# Reshaping a minibinder against an HTH arsR-type domain-containing protein

Our target was an HTH arsR-type domain-containing protein from the Bacteroidota/Chlorobiota group.

Target sequence: MNSDKILFKLHAEVCNSMGHPIRLETVHLLKEAELSFSEIAELIGVGKSTLARHLSLMVSNGIIIQRKEGVNVYYKIASPKITTACALMREVLIERLKSNIDIIPNVD

Starting binder: NKKLSEEQKEELKEIVKKIREKISSSKFDGLIRMLKVIIEDDDLEDALDGAEDAYDQFINSAGVDENSEIGILAKKFYFYYKKLVNEANQ

Backbone model:
């Protein structure tokens, strides 16, 4: 297997680790701040075990960093490049949705 | 009341303790946290889905050999958890 094929595979795994609504929302929430498990769960509004499995994947793939402080666990984004990449992809999506306005709810 | 007993939770915590004793890499920190959250989650359906996914993550994301000590313990956690939830639903 040549090195270009290996890199594409690894790159896809990183992209896949962010490719879920809950994980993308998590990246957005962590853009400017470190948050606790409880804070993320409250903000996203999902079950504890559901959130835990998404955060586990993100930690394992190096997207976020987990830090324990007493009984609380905190998360922060591993690199600002991650938030920048997600923001750019979100901009592309929004521009495309505006071009196809007839099926998208009006957003202010 | 469809919840796990404290005795059942302690049995699951012992499995997690054994897994943690065999891990030295921080890449597993999320998985260990996930197992602890599963044990204390009163939403058994959400937690059961989590338990299945935790085993998958050990094997397929973290690269744990299913026949290793960690792999055997992770499998034991999932299937024991599944057994407990099935019994609670009867």
């Amino acid at each position: 297997m040549n090195s270009d094929k290996i890199l594409f595979k690894l790159h896809a795994e990183v992209c896949n680790s962010m490719g879920h609504p809950i994980r993308l929302e998590t990246v957005h929430l962590l853009k400017e701040a470190e948050l606790s498990f409880s804070e993320i769960a409250e903000l996203i509004g999902v079950g504890k075990s559901t959130l835990a499995r998404h955060l586990s994947l993100m930690v394992s793939n190096g997207i976020i960093i987990q830090r324990k402080e007493g009984v609380n666990v905190y998360y922060k984004i591993a690199s600002p490049k991650i938030t920048t990449a997600c923001a750019l992809m979100r901009e592309v999506l929004i521009e495309r949705l505006k071009s196809n306005i007839d099926i998208i709810p009006n957003v202010d | 009341n469809k919840k796990l007993s404290e005795e059942q939770k302690e049995e699951l915590k012992e499995i997690v303790k054994k897994i943690r004793e065999k891990i030295s890499s921080s890449k597993f920190d999320g998985l260990i946290r996930m197992l602890k959250v599963i044990i204390e989650d009163d939403d058994l359906e959400d937690a059961l889905d989590g338990a299945e996914d935790a085993y998958d993550q050990f094997i397929n994301s973290a690269g744990v050999d299913e026949n290793s000590e960690i792999g055997i313990l992770a499998k034991k956690f999932y299937f024991y958890y599944k057994k407990l939830v099935n019994e609670a639903n009867q």

Every structure and binding effect I describe was computed, and none was measured.

## 1. I38->L

We began with I38->L, which was predicted to be strongly deleterious. In the binder's second helix, I38 only grazed the target's S49, yet with leucine the complex could not be placed reliably. So faint a contact does not explain the loss, and we stayed with the starting design.

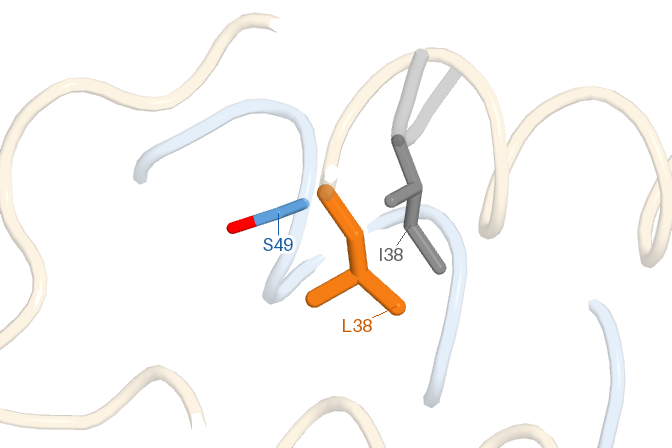
I38->L beside target S49, with the old side chain in gray, the new one in orange and target residues in blue. In every panel, a dashed line is a polar contact in that particular model; the description keeps to bonds found in a majority of the models.

## 2. D29->E

D29->E was predicted to be neutral. Both versions of this second-helix residue made a backbone hydrogen bond with the target's Q66. A bond of that kind need not depend on side-chain length, which may explain the tolerance. We kept aspartate.

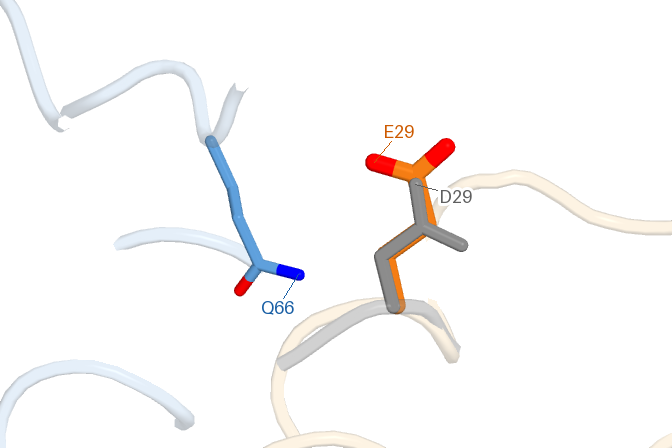
D29->E next to target Q66.

## 3. D29->E + E40->A + D41->Q + D46->W

Together, these changes were predicted to be highly deleterious, and no dependable binding pose emerged. The binder's D41, in a loop, had hydrogen-bonded to target S49, while D46, in the third helix, had bonded to S49 and T50. Binder E40 had no steady contact. Disturbing that polar network is a plausible cause, but I cannot blame any single change.

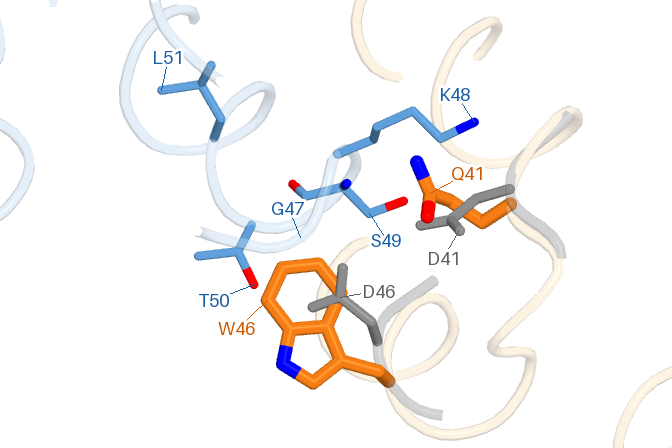
D46->W and D41->Q, overlaid on the earlier pose, with target G47, K48, S49, T50 and L51.

## 4. E14->K + V37->I + E40->G + Q57->Y

For this variant, the predicted effect was severely deleterious, leaving the binder's position uncertain. Binder V37 had nestled against target F37, K48 and A52, and binder Q57 had hydrogen-bonded to target R53 and S56. The binder's E14 and E40 had no consistent partners. Larger side chains may have crowded the interface, or glycine may have loosened the second helix.

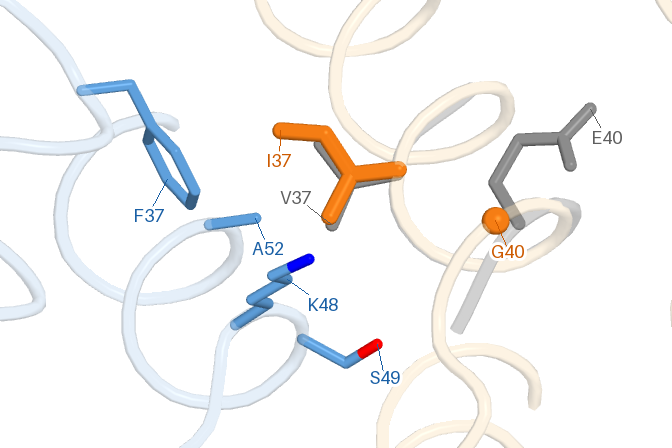
V37->I and E40->G near target F37, K48, S49 and A52.

## 5. Q57->F

On its own, Q57->F was predicted to be strongly deleterious. From the third helix, the glutamine had bonded to the target's S56 and the backbone of R53 while resting against L57. Phenylalanine gave no convincing pose. Its ring is bulkier and cannot replace the amide's hydrogen bonds, so this site probably prefers a slender polar group.

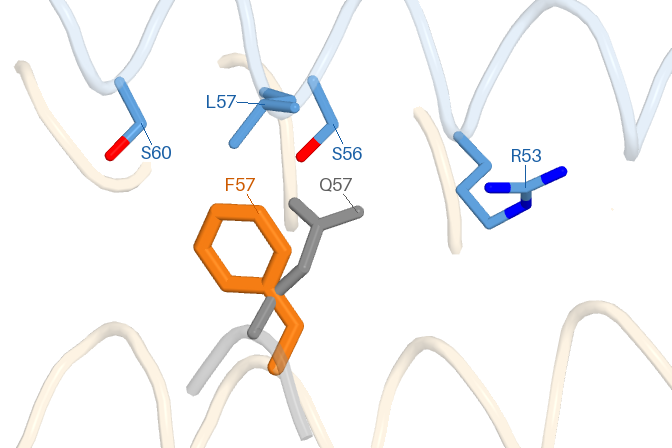
Q57->F among target R53, S56, L57 and S60.

## 6. I38->Y

The prediction for I38->Y was heavily deleterious. The isoleucine's light touch on target S49 gave way to an unresolved binding mode. Since leucine had fared similarly, size alone cannot be the answer. Perhaps isoleucine's particular shape supports the binder's own fold.

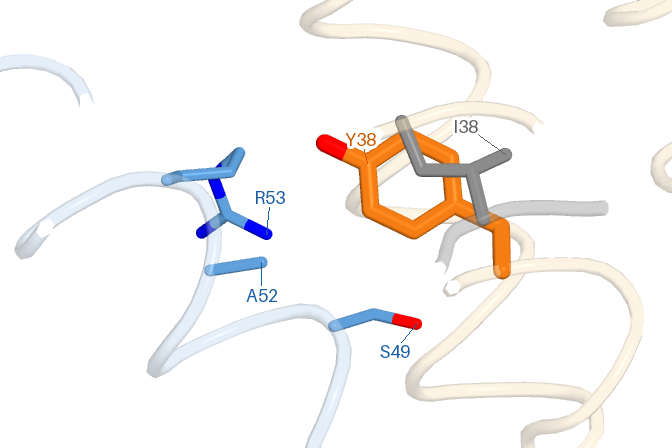
I38->Y with target S49, A52 and R53.

## 7. G30->R + R33->L + M34->Q + D41->E

This combination was predicted to be very deleterious, with no trustworthy arrangement of the chains. Along the binder's second helix, G30 had skimmed target S56, V59 and Q66, R33 had leaned on Q66 and V73, and M34 had lain across A52, R53 and S56. The variant also lengthened binder D41, the partner of target S49. Added bulk at 30 or polarity at 34 might be responsible, though neither was isolated.

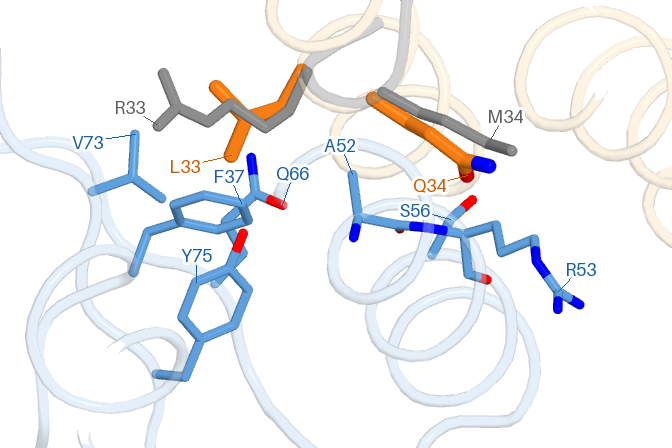
R33->L and M34->Q, overlaid on the earlier pose, near target A52, R53, S56, Q66 and V73.

## 8. G50->A

G50->A was predicted to be strongly beneficial. Glycine in the third helix had made no lasting contact, whereas alanine's methyl group settled against target S49 and R53. Binder D46 gave up its packing and backbone hydrogen bond with S49, evidently an affordable cost. Alanine probably filled a small gap, and it also favors helices more than glycine does. This variant became the current lead.

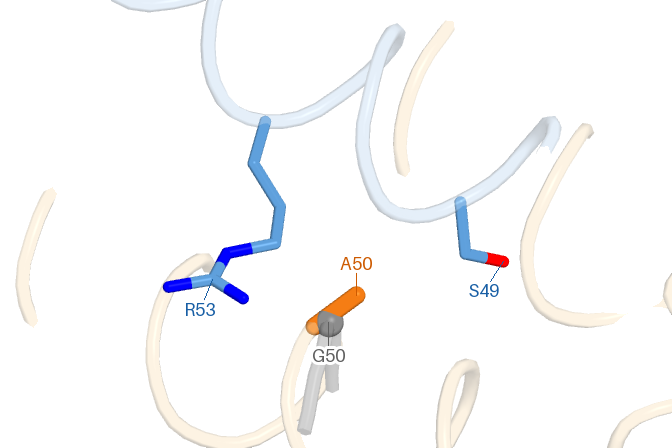
G50->A beside target S49 and R53.

## 9. K27->R + R33->D + D41->T + D53->N

Against the current lead, this set was predicted to be sharply deleterious, and no reliable complex was found. Binder D53, in the third helix, had formed a salt bridge with target R53, which uncharged asparagine cannot do. The binder's R33 had touched target V73, D41 had bonded to S49, and K27 had brushed V59 and S60. The missing charge pair is only one suspect.

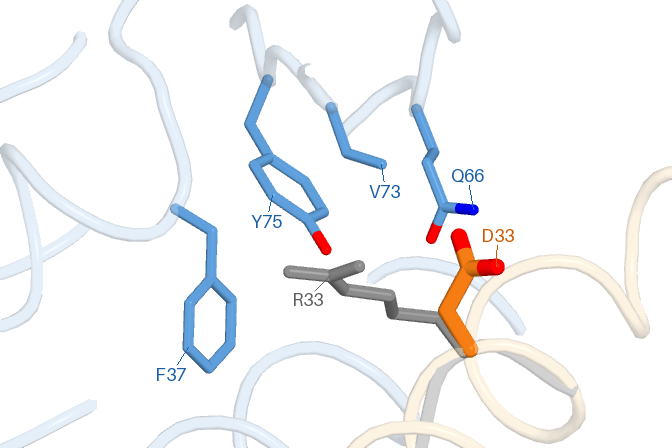
R33->D, overlaid on the earlier pose, with target F37, Q66, V73 and Y75.

## 10. M34->A

Trimming the side chain with M34->A was predicted to be strongly deleterious. Methionine had covered target A52, R53 and S56, but alanine reached only A52. Binder L31 also traded its backbone hydrogen bond with target S56 for simple packing. I infer that position 34 needs enough length to span this stretch of target helix.

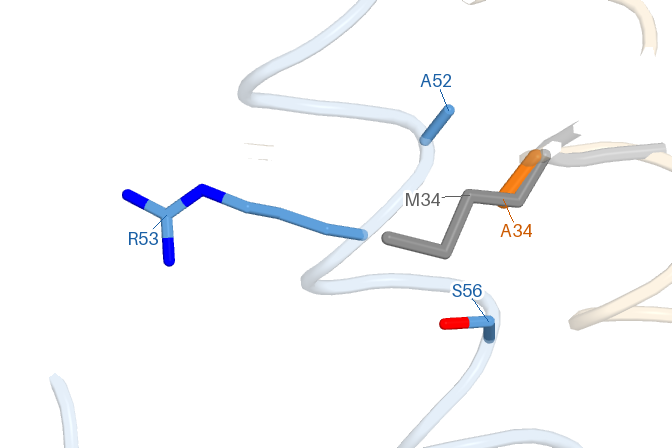
M34->A facing target A52, R53 and S56.

## 11. R33->F

R33->F came out as beneficial in the prediction. In the current lead, arginine had packed against target V73 alone. Phenylalanine kept that contact and added the target's F37. An aromatic ring plausibly suits this hydrophobic patch better than a flexible, charged chain, and we carried it forward.

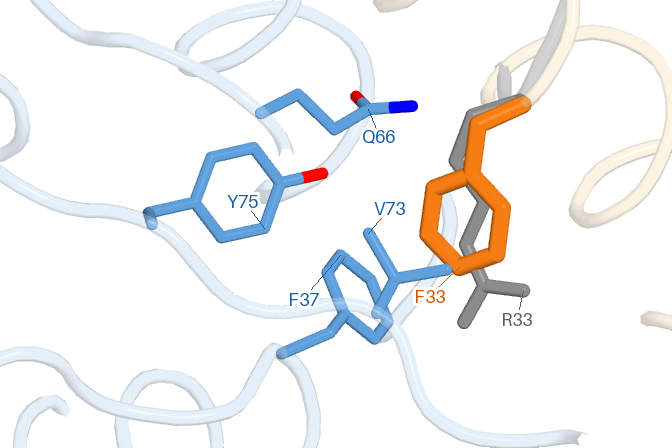
R33->F among target F37, Q66, V73 and Y75.

## 12. L31->I + D46->E + S61->V + A62->L

These changes were jointly predicted to be beneficial. The binder's longer E46 preserved the hydrogen bonds to target T50 and added packing against G47 and S49. Farther along the third helix, V61 and L62 turned glancing contacts into packing against target L57 and S60, respectively. Binder I31 retained the backbone bond to target S56, while binder Q57 lost one to target L57.

Broader packing may explain the gain, but the credit belongs to the group. The whole set entered the current lead.

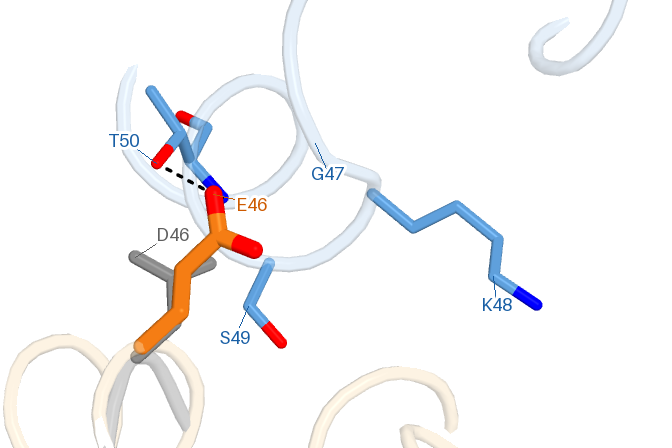
D46->E alongside target G47, K48, S49 and T50.

## 13. M34->L

M34->L was predicted to be neutral. Leucine covered target A52, R53 and S56 just as methionine had, suggesting that a similar hydrophobic shape can do the job without sulfur. The current lead kept methionine.

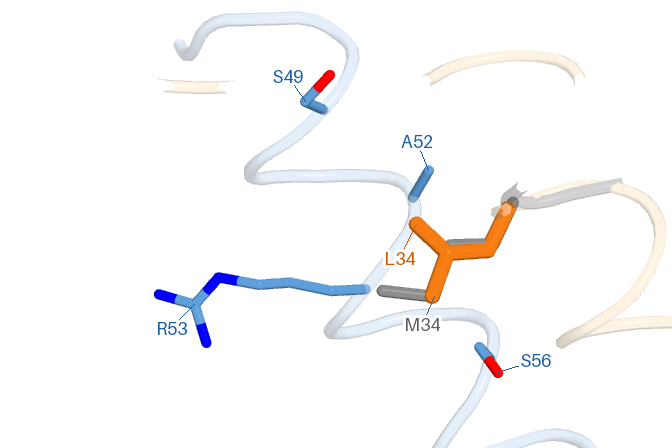
M34->L near target S49, A52, R53 and S56.

## 14. E46->R + A50->S + D53->A + Q57->L

Here the predicted effect was profoundly deleterious, with no credible pose. All these changes lay in the binder's third helix, where E46 had bonded to target T50, A50 had packed against S49 and R53, D53 had paired with R53, and Q57 had bonded to R53 and S56. Replacing acids and adding arginine probably suited this basic target surface poorly, although the individual effects remain unknown.

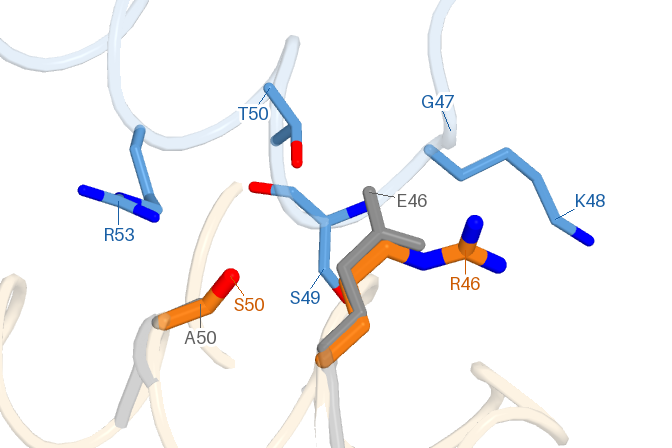
E46->R and A50->S, overlaid on the earlier pose, with target G47, K48, S49, T50 and R53.

## 15. M34->I

M34->I was predicted to be strongly deleterious. Isoleucine still touched target A52, R53 and S56, so its own contacts do not explain this. Elsewhere, binder K27 lost a backbone hydrogen bond with target S60, and binder V37 lost contact with target F37. Unlike methionine and leucine, isoleucine branches right beside the backbone, which may have shifted how the helix sat.

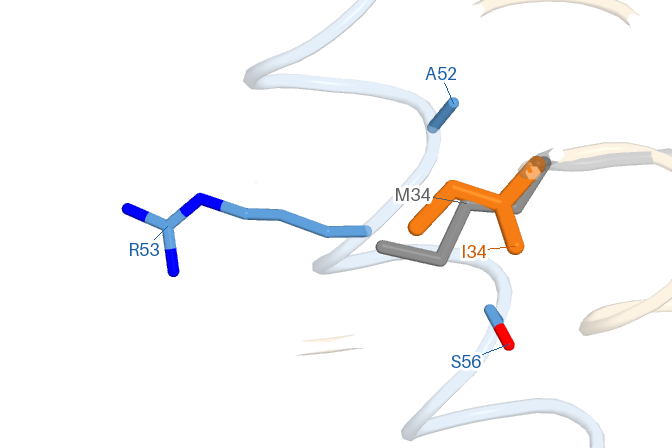
M34->I against target A52, R53 and S56.

## 16. M34->W

The prediction for M34->W was deleterious, though less so than for isoleucine. Tryptophan held target A52 and R53 but missed S56. Binder D29, V37 and Q57 gained packing, while K27 lost its bond to target S60 and D41 lost its bonds to S49. The large ring seems to have rearranged the interface at the expense of hydrogen bonding.

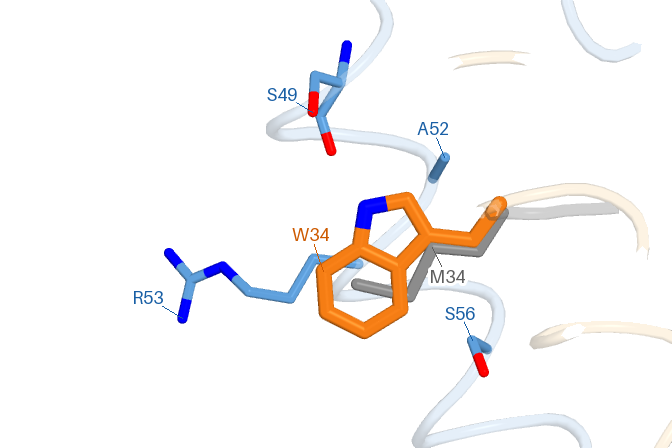
M34->W with target S49, A52, R53 and S56.

## 17. A50->I

A50->I was predicted to be deleterious. Like alanine, isoleucine touched target S49 and R53. However, binder D41 lost its bond to the S49 backbone and E46 came away from target G47, despite new packing by binder D29 and V37. The gap apparently had room for a methyl group and little more.

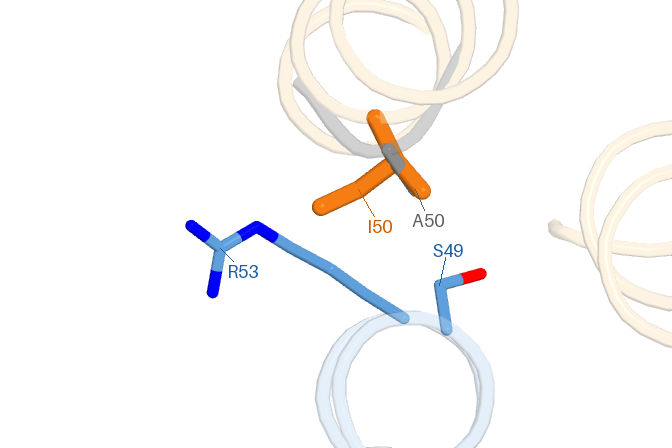
A50->I beside target S49 and R53.

## 18. F33->Y

With F33->Y, the predicted effect was neutral. Either ring rested on target F37 and V73, and the added hydroxyl found no new partner. The ring itself seems to be what matters, and phenylalanine stayed.

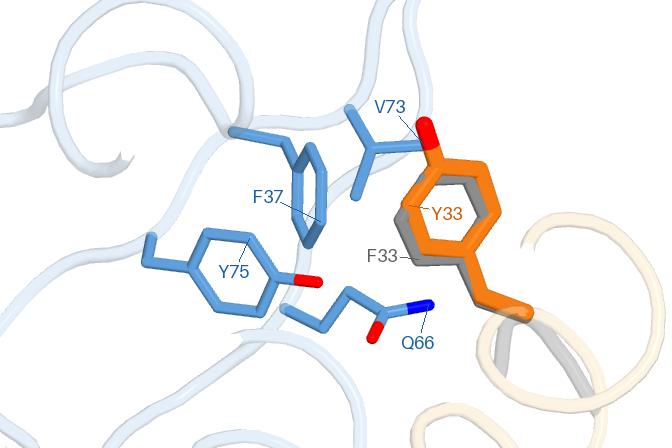
F33->Y among target F37, Q66, V73 and Y75.

## 19. F33->Q + K36->M + A50->V + L62->V

Taken together, these changes were predicted to be deleterious. Binder Q33 kept target V73 but lost F37, V50 kept S49 but lost R53, and V62 only grazed S60. Methionine at binder position 36 removed a like-charge approach to target K68 without making a steady contact, and binder G30 gained a backbone bond to target S56. The lost packing probably outweighed those possible gains, though no change was tested alone.

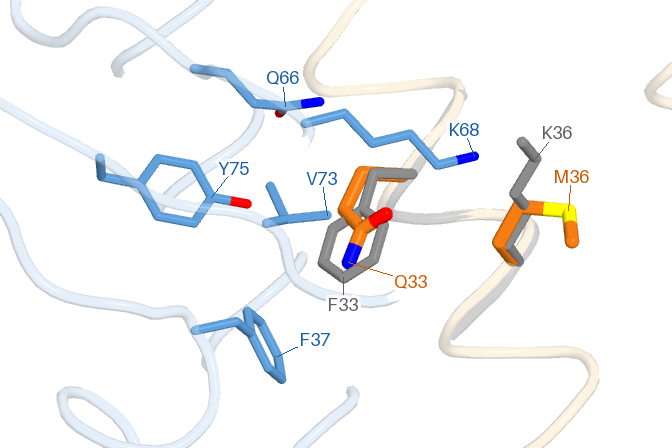
F33->Q and K36->M near target F37, Q66, K68, V73 and Y75.

## What this target asks of a binder

The best design was variant 12, carrying L31->I + R33->F + D46->E + G50->A + S61->V + A62->L. Its interface was modelled with confidence, and its predicted binding was far better than the starting design's.

Final binder: NKKLSEEQKEELKEIVKKIREKISSSKFDGIIFMLKVIIEDDDLEEALDAAEDAYDQFINVLGVDENSEIGILAKKFYFYYKKLVNEANQ

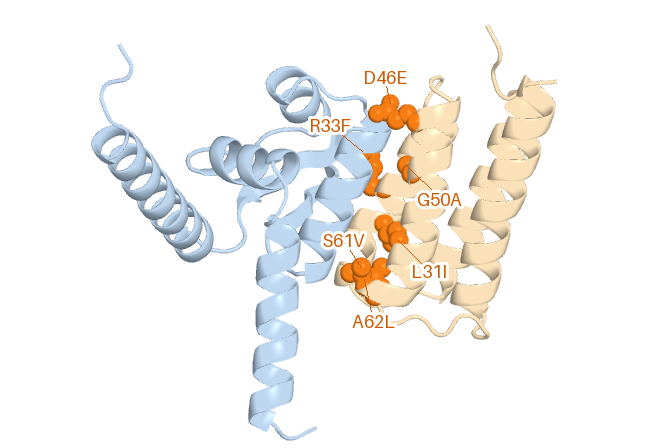
The final complex, with the target in pale blue, the binder in pale orange and side chains that differ from the start as orange spheres.

On the binder's second helix, the predictions favor an aromatic ring at 33 against target F37 and V73, and methionine or leucine at 34 across A52, R53 and S56. On the third helix, they favor alanine at 50 against target S49 and R53, and glutamine at 57 to hydrogen-bond with R53 and S56.

The favored design also has acidic residues at 41, 46 and 53, meeting target S49, T50 and R53, and hydrophobic residues at 37, 61 and 62. These positions changed only in combinations, so their individual requirements are less certain. Binder R20 and K36 still sit near target K68, and whether easing that repulsion helps remains open.

The predictions argue against alanine, isoleucine or tryptophan at 34, glycine or a bulky branched residue at 50, phenylalanine at 57, and leucine or tyrosine in place of I38. Above all, they favor closely fitted packing that leaves the surrounding hydrogen bonds largely intact.